The target is 4'-phosphopantetheinyl transferase from Nocardioides.

Target sequence: MSGLRRSADDLLRAATGARRVVRLCPACGSGEHGRPVALGSDAHVSISYAGDLVAVAWSYDGPVGIDVELDIEQGADRQEWTRVEALLKATGEGVRAWPDVTLPDLPSRPIDVPRGYVGTVVGTGVSWRLAGPAAQAGPARP

Starting minibinder sequence: SILEILEKLLELAKDQGTKRFIKLLIQRYKKVEKEKDPKEKKKGLKWIIDNIEAVIEFFKEEGIEEVIEIDKEAVEVKKEVN

Co-folded model of the target and the binder:
Amino acid sequence: MSGLRRSADDLLRAATGARRVVRLCPACGSGEHGRPVALGSDAHVSISYAGDLVAVAWSYDGPVGIDVELDIEQGADRQEWTRVEALLKATGEGVRAWPDVTLPDLPSRPIDVPRGYVGTVVGTGVSWRLAGPAAQAGPARP
Amino acid sequence: SILEILEKLLELAKDQGTKRFIKLLIQRYKKVEKEKDPKEKKKGLKWIIDNIEAVIEFFKEEGIEEVIEIDKEAVEVKKEVN
């Protein structure tokens, strides 16, 4: 995980001009699993890890979320799960208490990921990139 | 106070990412301030101070000289928490 974290941070710094990528969980204060924030950049950012794949997303136009998952059984349920997770990531500060969790009205779209994975990106004006061992074996990105 | 330090850092921030991070720290601090368990409160305050120090170091690297006085305030607050 630490190598994938370093790859994600490097990608975001290169893509957004951020000087540092920091993490903070507002609920517990941990930097181990908190939401990423780009210091020195105006970009909103999001990161997701699954297996040997890391995905990062950024946008200057508003909140962003990205989620990737292993999908060995190739199910539509897994794709929908990534959509819901990416939407929830985009609402980080605005997550509503259960059971009335309201998903944001933000654009979402599937992303082209390597075989065995599924993923969704959420946001307006969003760019995304992949890294990690699985990304090097996967198809080309736009 | 910790809140005063965070508010001063927020005023100094020059990019939206840094402002978002400081706003998250403020939200976390307000939650920690209400913690009833002294051990958990001290742990939460220590995490807030660690992140304040990270922001201060970032501001020093960016050449924001105004942070030097805030740094002195943070050092004193760290002593009180420890």

All structures and changes in binding described here come from computation, not from measurement.

## Variant 1: E62D

Binder E62, in helix 3, forms a salt bridge with target R19. Shortening it with E62D is predicted to impair binding. Aspartate keeps the bridge, while binder T18 loses its packing on target L39, but the contacts do not clearly explain the decline. The starting design remains the current lead.

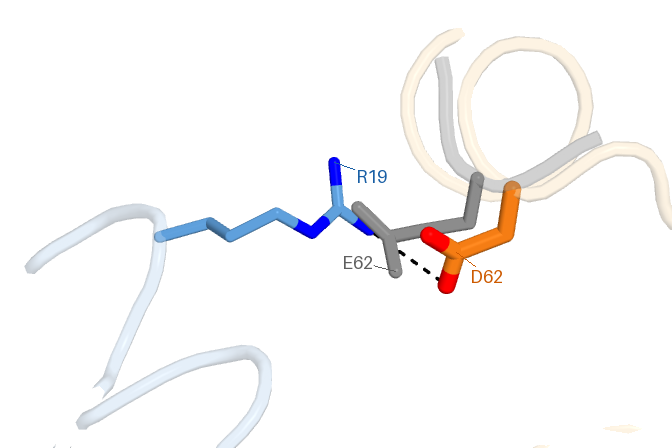
E62D beside target R19, with the old side chain in gray, the new one in orange and target residues in blue. Here and below, any dashes link polar atoms that lie close in one sampled model; the text counts only contacts that most of the models share.

## Variant 2: F21V

Binder F21, in helix 2, lies on a hydrophobic patch formed by target strand residues V22, L24, V37 and L39. With F21V, the design is predicted to bind far more weakly. Valine loses target V22 and is probably too small to cover the patch as the aromatic ring does. F21 stays.

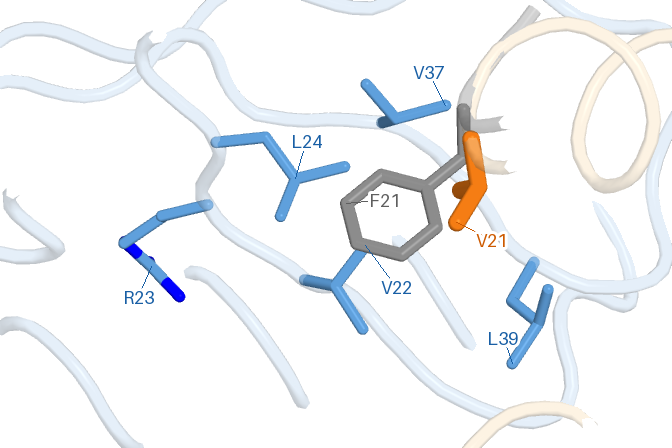
F21V against target V22, L24, V37 and L39.

## Variant 3: L24M + R28L

In helix 2, binder L24 only grazes target L24, R35 and V37, while binder R28 hydrogen-bonds to the backbone of target P26, A27 and C28 and packs on C28 and G29. L24M + R28L is expected to enhance affinity, and becomes the current lead.

Methionine packs against the residues that leucine grazed, whereas L28 gives up the hydrogen bonds and only brushes the loop. The reach of the flexible methionine is a plausible source of the gain, although neither substitution is tested alone.

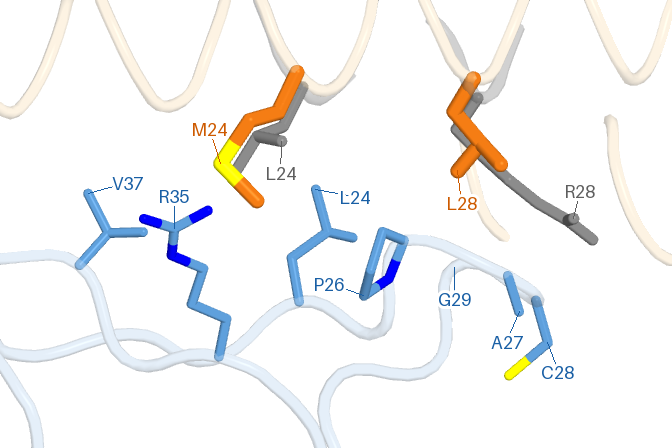
L24M + R28L near target L24, R35, V37 and the P26 to G29 loop.

## Variant 4: G17D

Binder G17, in helix 2, makes a backbone-to-backbone hydrogen bond with target S41. G17D is expected to reduce affinity sharply and is discarded. The variant cannot be placed on the target with confidence, so its contacts are unknown. Such a close backbone approach may leave no room for a side chain.

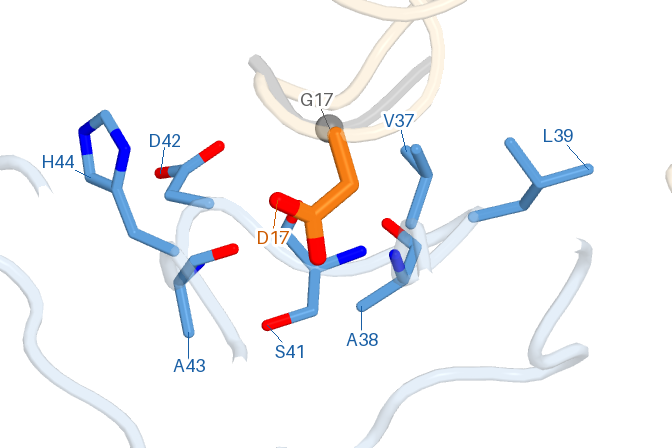
G17D laid onto the earlier design's pose, near target S41, D42 and A43.

## Variant 5: F58Y

Binder F58, in helix 3, packs on target R19, R20 and L39. F58Y leaves predicted binding about the same. Tyrosine keeps this packing and adds a hydrogen bond to the backbone of target G40, which may only replace one that the backbone would make with water. The current lead keeps F58.

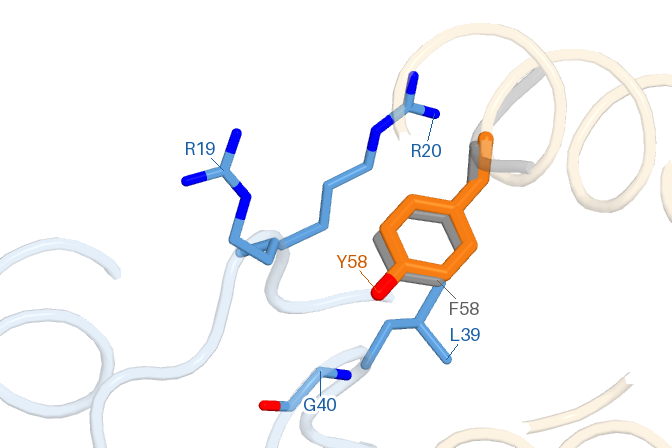
F58Y with target R19, R20, L39 and G40.

## Variant 6: D15A + R20G

Binder D15, in a loop, hydrogen-bonds to the backbone of target G40 and S41. Binder R20, in helix 2, bonds to the backbone of target D42 and A43 and to H44, on which it also packs. With D15A + R20G the modelled interface deteriorates greatly, and both are dropped.

Alanine still packs on the loop but loses the hydrogen bonds, and glycine makes no lasting contact. Losing this polar network probably matters, and glycine may also destabilize the helix. The share of each substitution is unknown.

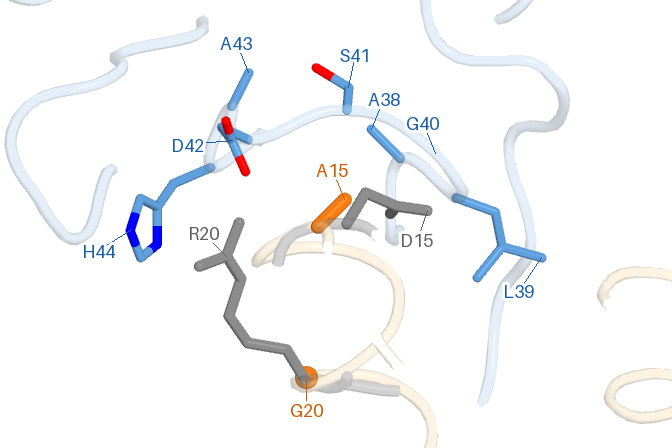
D15A + R20G beside the target stretch from G40 to H44.

## Variant 7: W47H

Binder W47, in helix 3, rests on target loop residues C28 and G29. The W47H variant is predicted to bind more tightly and becomes the current lead, carrying M24 and L28 with it. Histidine packs on target G29 and S30. This small, polar stretch of loop may accommodate a compact side chain more easily than a bulky indole.

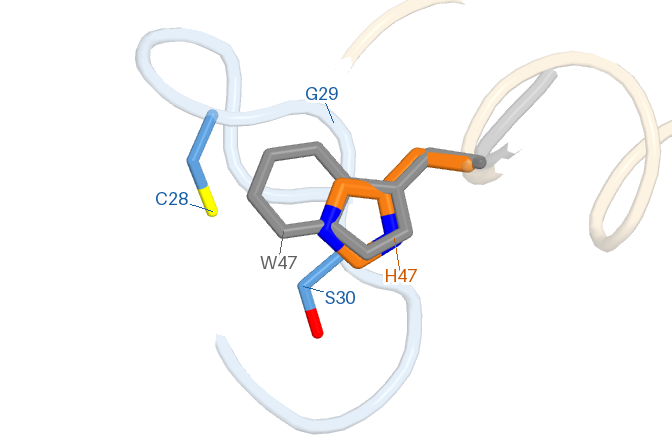
W47H next to target C28, G29 and S30.

## Variant 8: Q16I + M24L

Binder Q16, in helix 2, packs on target D42 and hydrogen-bonds to it through its own backbone. Binder M24 packs on target L24, R35 and V37. Together, Q16I + M24L are expected to reduce affinity, so the current lead stands.

Isoleucine keeps the D42 contacts, but leucine no longer reaches target V37, and binder R20 loses its bond to the D42 backbone. This fits a preference for methionine at 24, though an effect of isoleucine cannot be excluded.

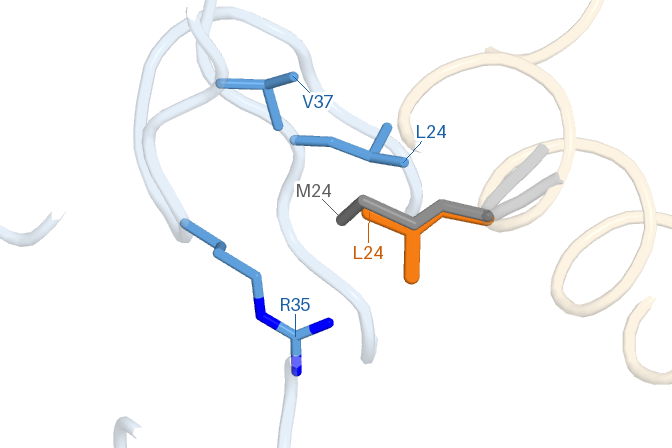
M24L against target L24, R35 and V37.

## Variant 9: Q16M + L25I

Binder Q16 contacts target D42, and binder L25, in helix 2, packs on target L24. Predicted affinity is essentially unchanged by Q16M + L25I, and neither is kept. Methionine preserves the D42 contacts, while isoleucine only skims target L24. Position 25 appears to be a minor contributor to the hydrophobic patch.

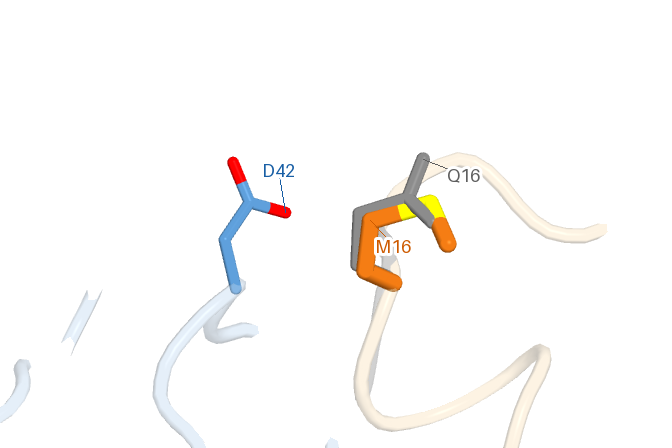
Q16M beside target D42.

## Variant 10: Q16N + V67A

Here the substitution of binder Q16, beside target D42, is paired with one at binder V67, in helix 4, which has no stable target contact. The modelled interface holds steady with Q16N + V67A. Asparagine retains the D42 contacts, and alanine likewise stays off the target. The current lead is unchanged.

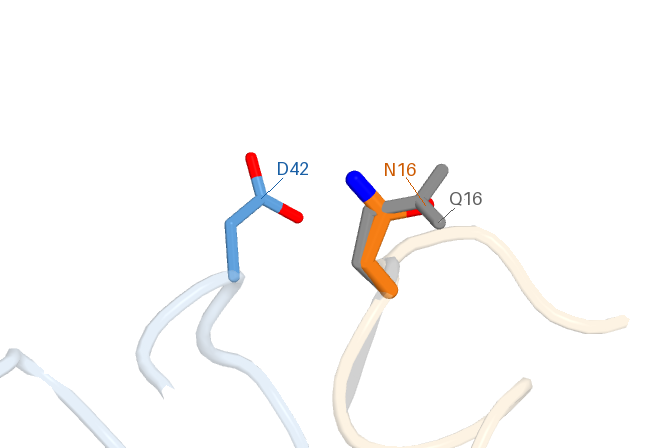
Q16N, from the double substitution, beside target D42.

## Variant 11: Q16N

Q16N alone again changes the binder residue that touches target D42. It is predicted to bind about as tightly as the current lead and is not adopted. The packing and hydrogen bond persist. Since that bond uses the binder's backbone, different side chains can presumably serve here. Comparison with variant 10 also suggests that V67A is neutral.

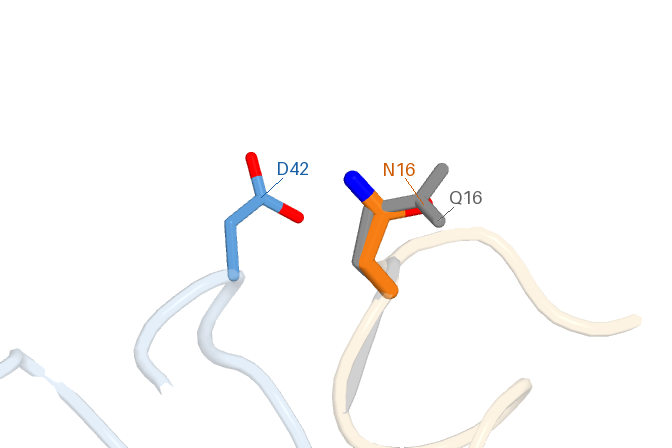
Q16N on its own, beside target D42.

## Variant 12: E57D

Binder E57, in helix 3, makes only glancing contact with target R20. E57D has no appreciable effect on expected affinity, and E57 stays. Aspartate does form a salt bridge with target R20, but binder E61 already pairs with that arginine, so another partner may add little.

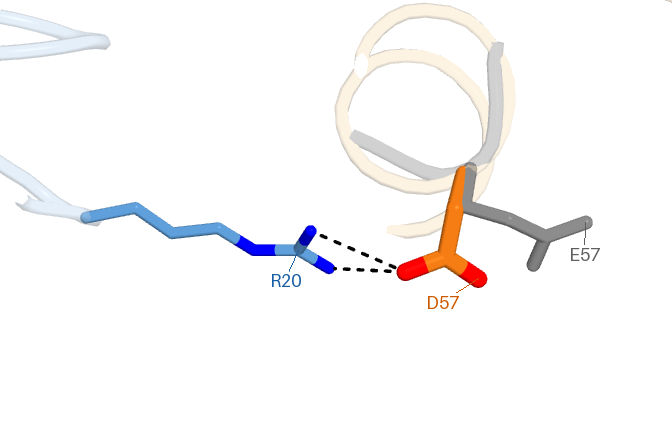
E57D near target R20.

## Variant 13: H47S

Binder H47 packs on target G29 and S30. With H47S, predicted binding is much the same, and the current lead keeps histidine. Serine touches only G29, and binder L28 loses its contact with that residue. That serine does as well suggests the earlier gain came more from removing tryptophan than from any particular histidine contact.

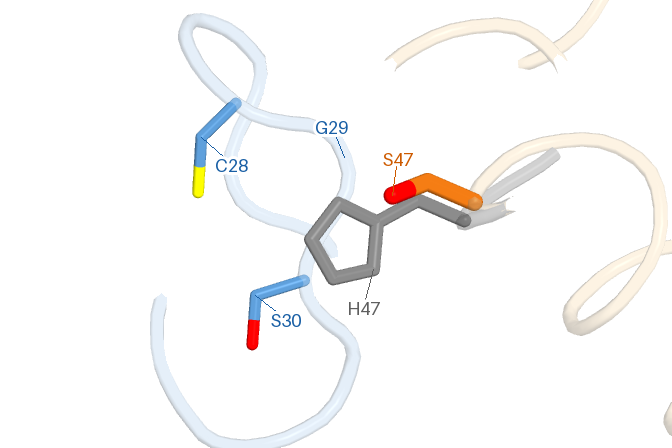
H47S next to target C28, G29 and S30.

## Variant 14: F58W

In the current lead, binder F58 packs on target R19 and L39. F58W is predicted neither to improve nor to impair binding, and is not kept. The larger ring also reaches target R20 and G40, but binder D15 and T18 lose hydrogen bonds to the backbone of target S41 and G40, respectively. The gains and losses may cancel.

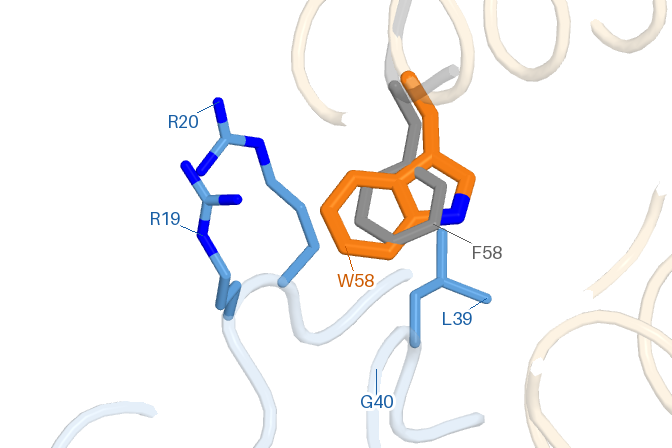
F58W with target R19, R20, L39 and G40.

## Variant 15: G17R + E57N

Binder G17 bonds backbone to backbone with target S41, and binder E57 lightly touches target R20. The modelled interface deteriorates severely under G17R + E57N, and the pair is discarded.

Arginine packs on target S41, D42 and A43, but the backbone bond is gone. Binder D15 loses its bonds to target G40 and S41 and sits near the like charge of target D42. N57 remains marginal, so G17R is the likelier cause. With both an acidic and a basic replacement faring poorly, the problem at 17 seems to be space.

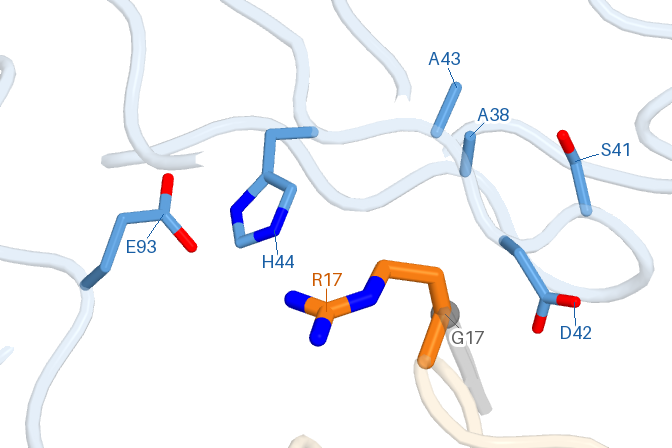
G17R near target S41, D42, A43 and H44.

## Variant 16: F21S

Binder F21 covers target V22, L24, V37 and L39. F21S is expected to reduce affinity greatly and is set aside. Serine touches only target V37, and binder M24 loses its own contact there. A small polar side chain probably leaves much of the hydrophobic patch unburied.

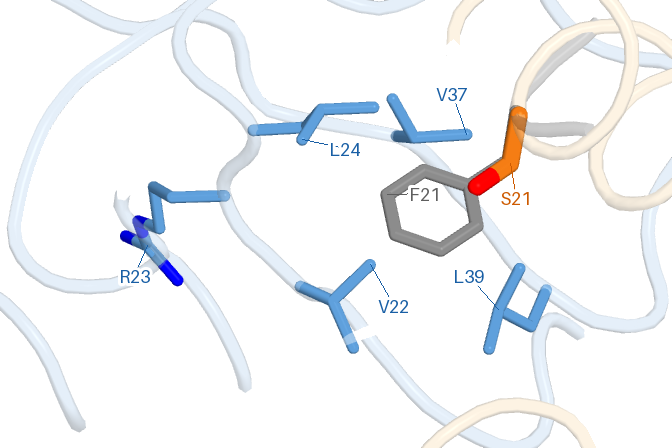
F21S against target V22, L24, V37 and L39.

## Variant 17: L28F + E61D

Binder L28 packs on target G29, and binder E61, in helix 3, forms a salt bridge with target R20. L28F + E61D gives similar predicted affinity, so the current lead stands. Phenylalanine adds contact with target C28 and aspartate keeps the bridge, while binder F21 loses target L24. Both positions appear to allow some variation.

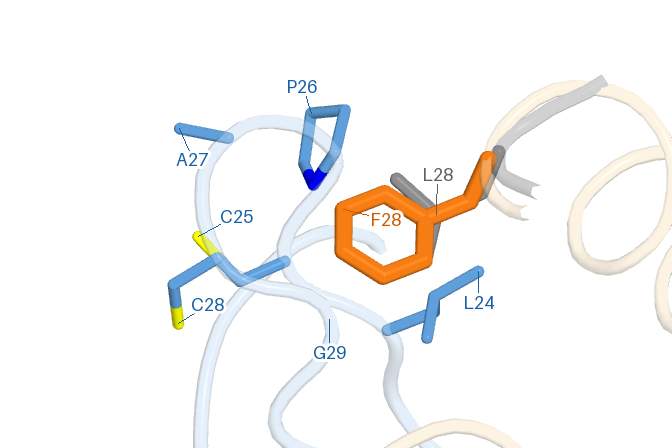
L28F beside the target stretch from L24 to G29.

## Variant 18: F21L + F58E

Binder F21 sits on the hydrophobic patch, and binder F58 packs on target R19 and L39. The F21L + F58E variant is predicted to bind more weakly and is not carried forward.

Leucine touches the same target residues as F21, and glutamate gains salt bridges with target R19 and R20. However, binder T18 loses its bond to target G40, and binder M24 loses target V37. The new charge pairs probably cannot replace the surface buried by the aromatic rings, though either substitution could be responsible.

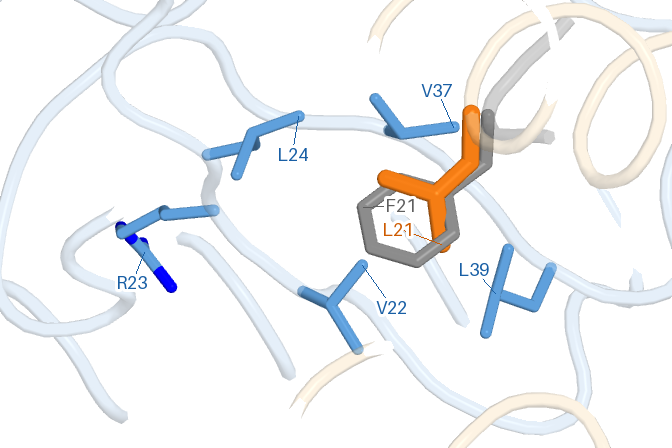
F21L against target V22, L24, V37 and L39.

## Variant 19: F21I + M24Q

Between them, binder F21 and M24 cover target V22, L24, R35, V37 and L39. F21I + M24Q is predicted to impair binding, and both are dropped. Each new side chain packs only on target L24, and binder T18 loses its bond to target G40. A smaller branched residue and a polar one likely cover the patch poorly, but their effects cannot be separated.

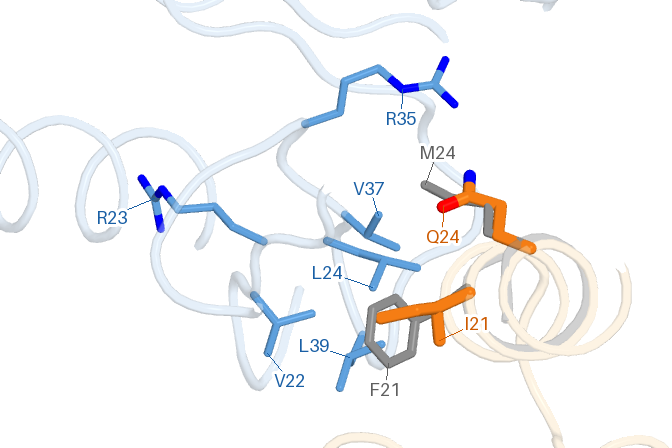
F21I + M24Q near target V22, L24, R35, V37 and L39.

## The final design

The best design overall is variant 7, which carries L24M + R28L + W47H. It is predicted to bind far more tightly than the starting design, and its interface is modelled with confidence.

Final sequence: SILEILEKLLELAKDQGTKRFIKMLIQLYKKVEKEKDPKEKKKGLKHIIDNIEAVIEFFKEEGIEEVIEIDKEAVEVKKEVN

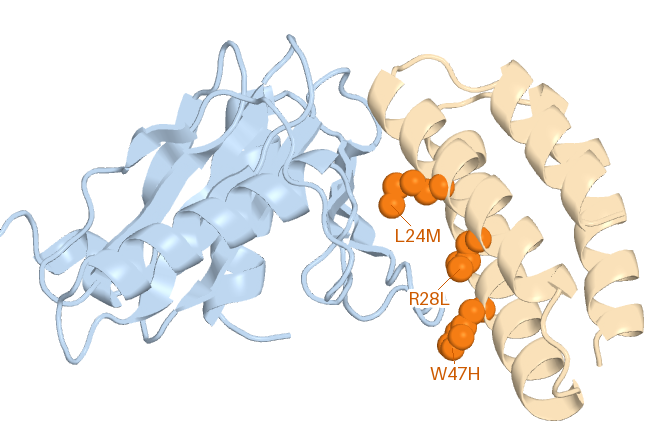
The final complex, with the target in pale blue, the binder in pale orange and the side chains that differ from the start as orange spheres.

The predictions favor broad hydrophobic cover of target V22, L24, V37 and L39. Phenylalanine at binder position 21 supplies it, and every variant with a smaller residue there fares worse. Methionine at 24 appears to extend that cover toward target R35.

Along target G40 to H44, they favor a close, hydrogen-bonded fit: glycine at binder position 17, supported by D15, T18 and R20. Adding a side chain at 17, or removing those of D15 and R20 together, is best avoided. Position 16 accepts asparagine or methionine.

Beside target C28 to S30, histidine or serine at binder position 47 is preferable to tryptophan, and position 28 can be leucine or phenylalanine. Near target R19 and R20, the predictions support an aromatic residue at binder position 58, an acidic one at 61 and glutamate over aspartate at 62. Extra salt bridges or hydrogen bonds in that region bring no predicted gain.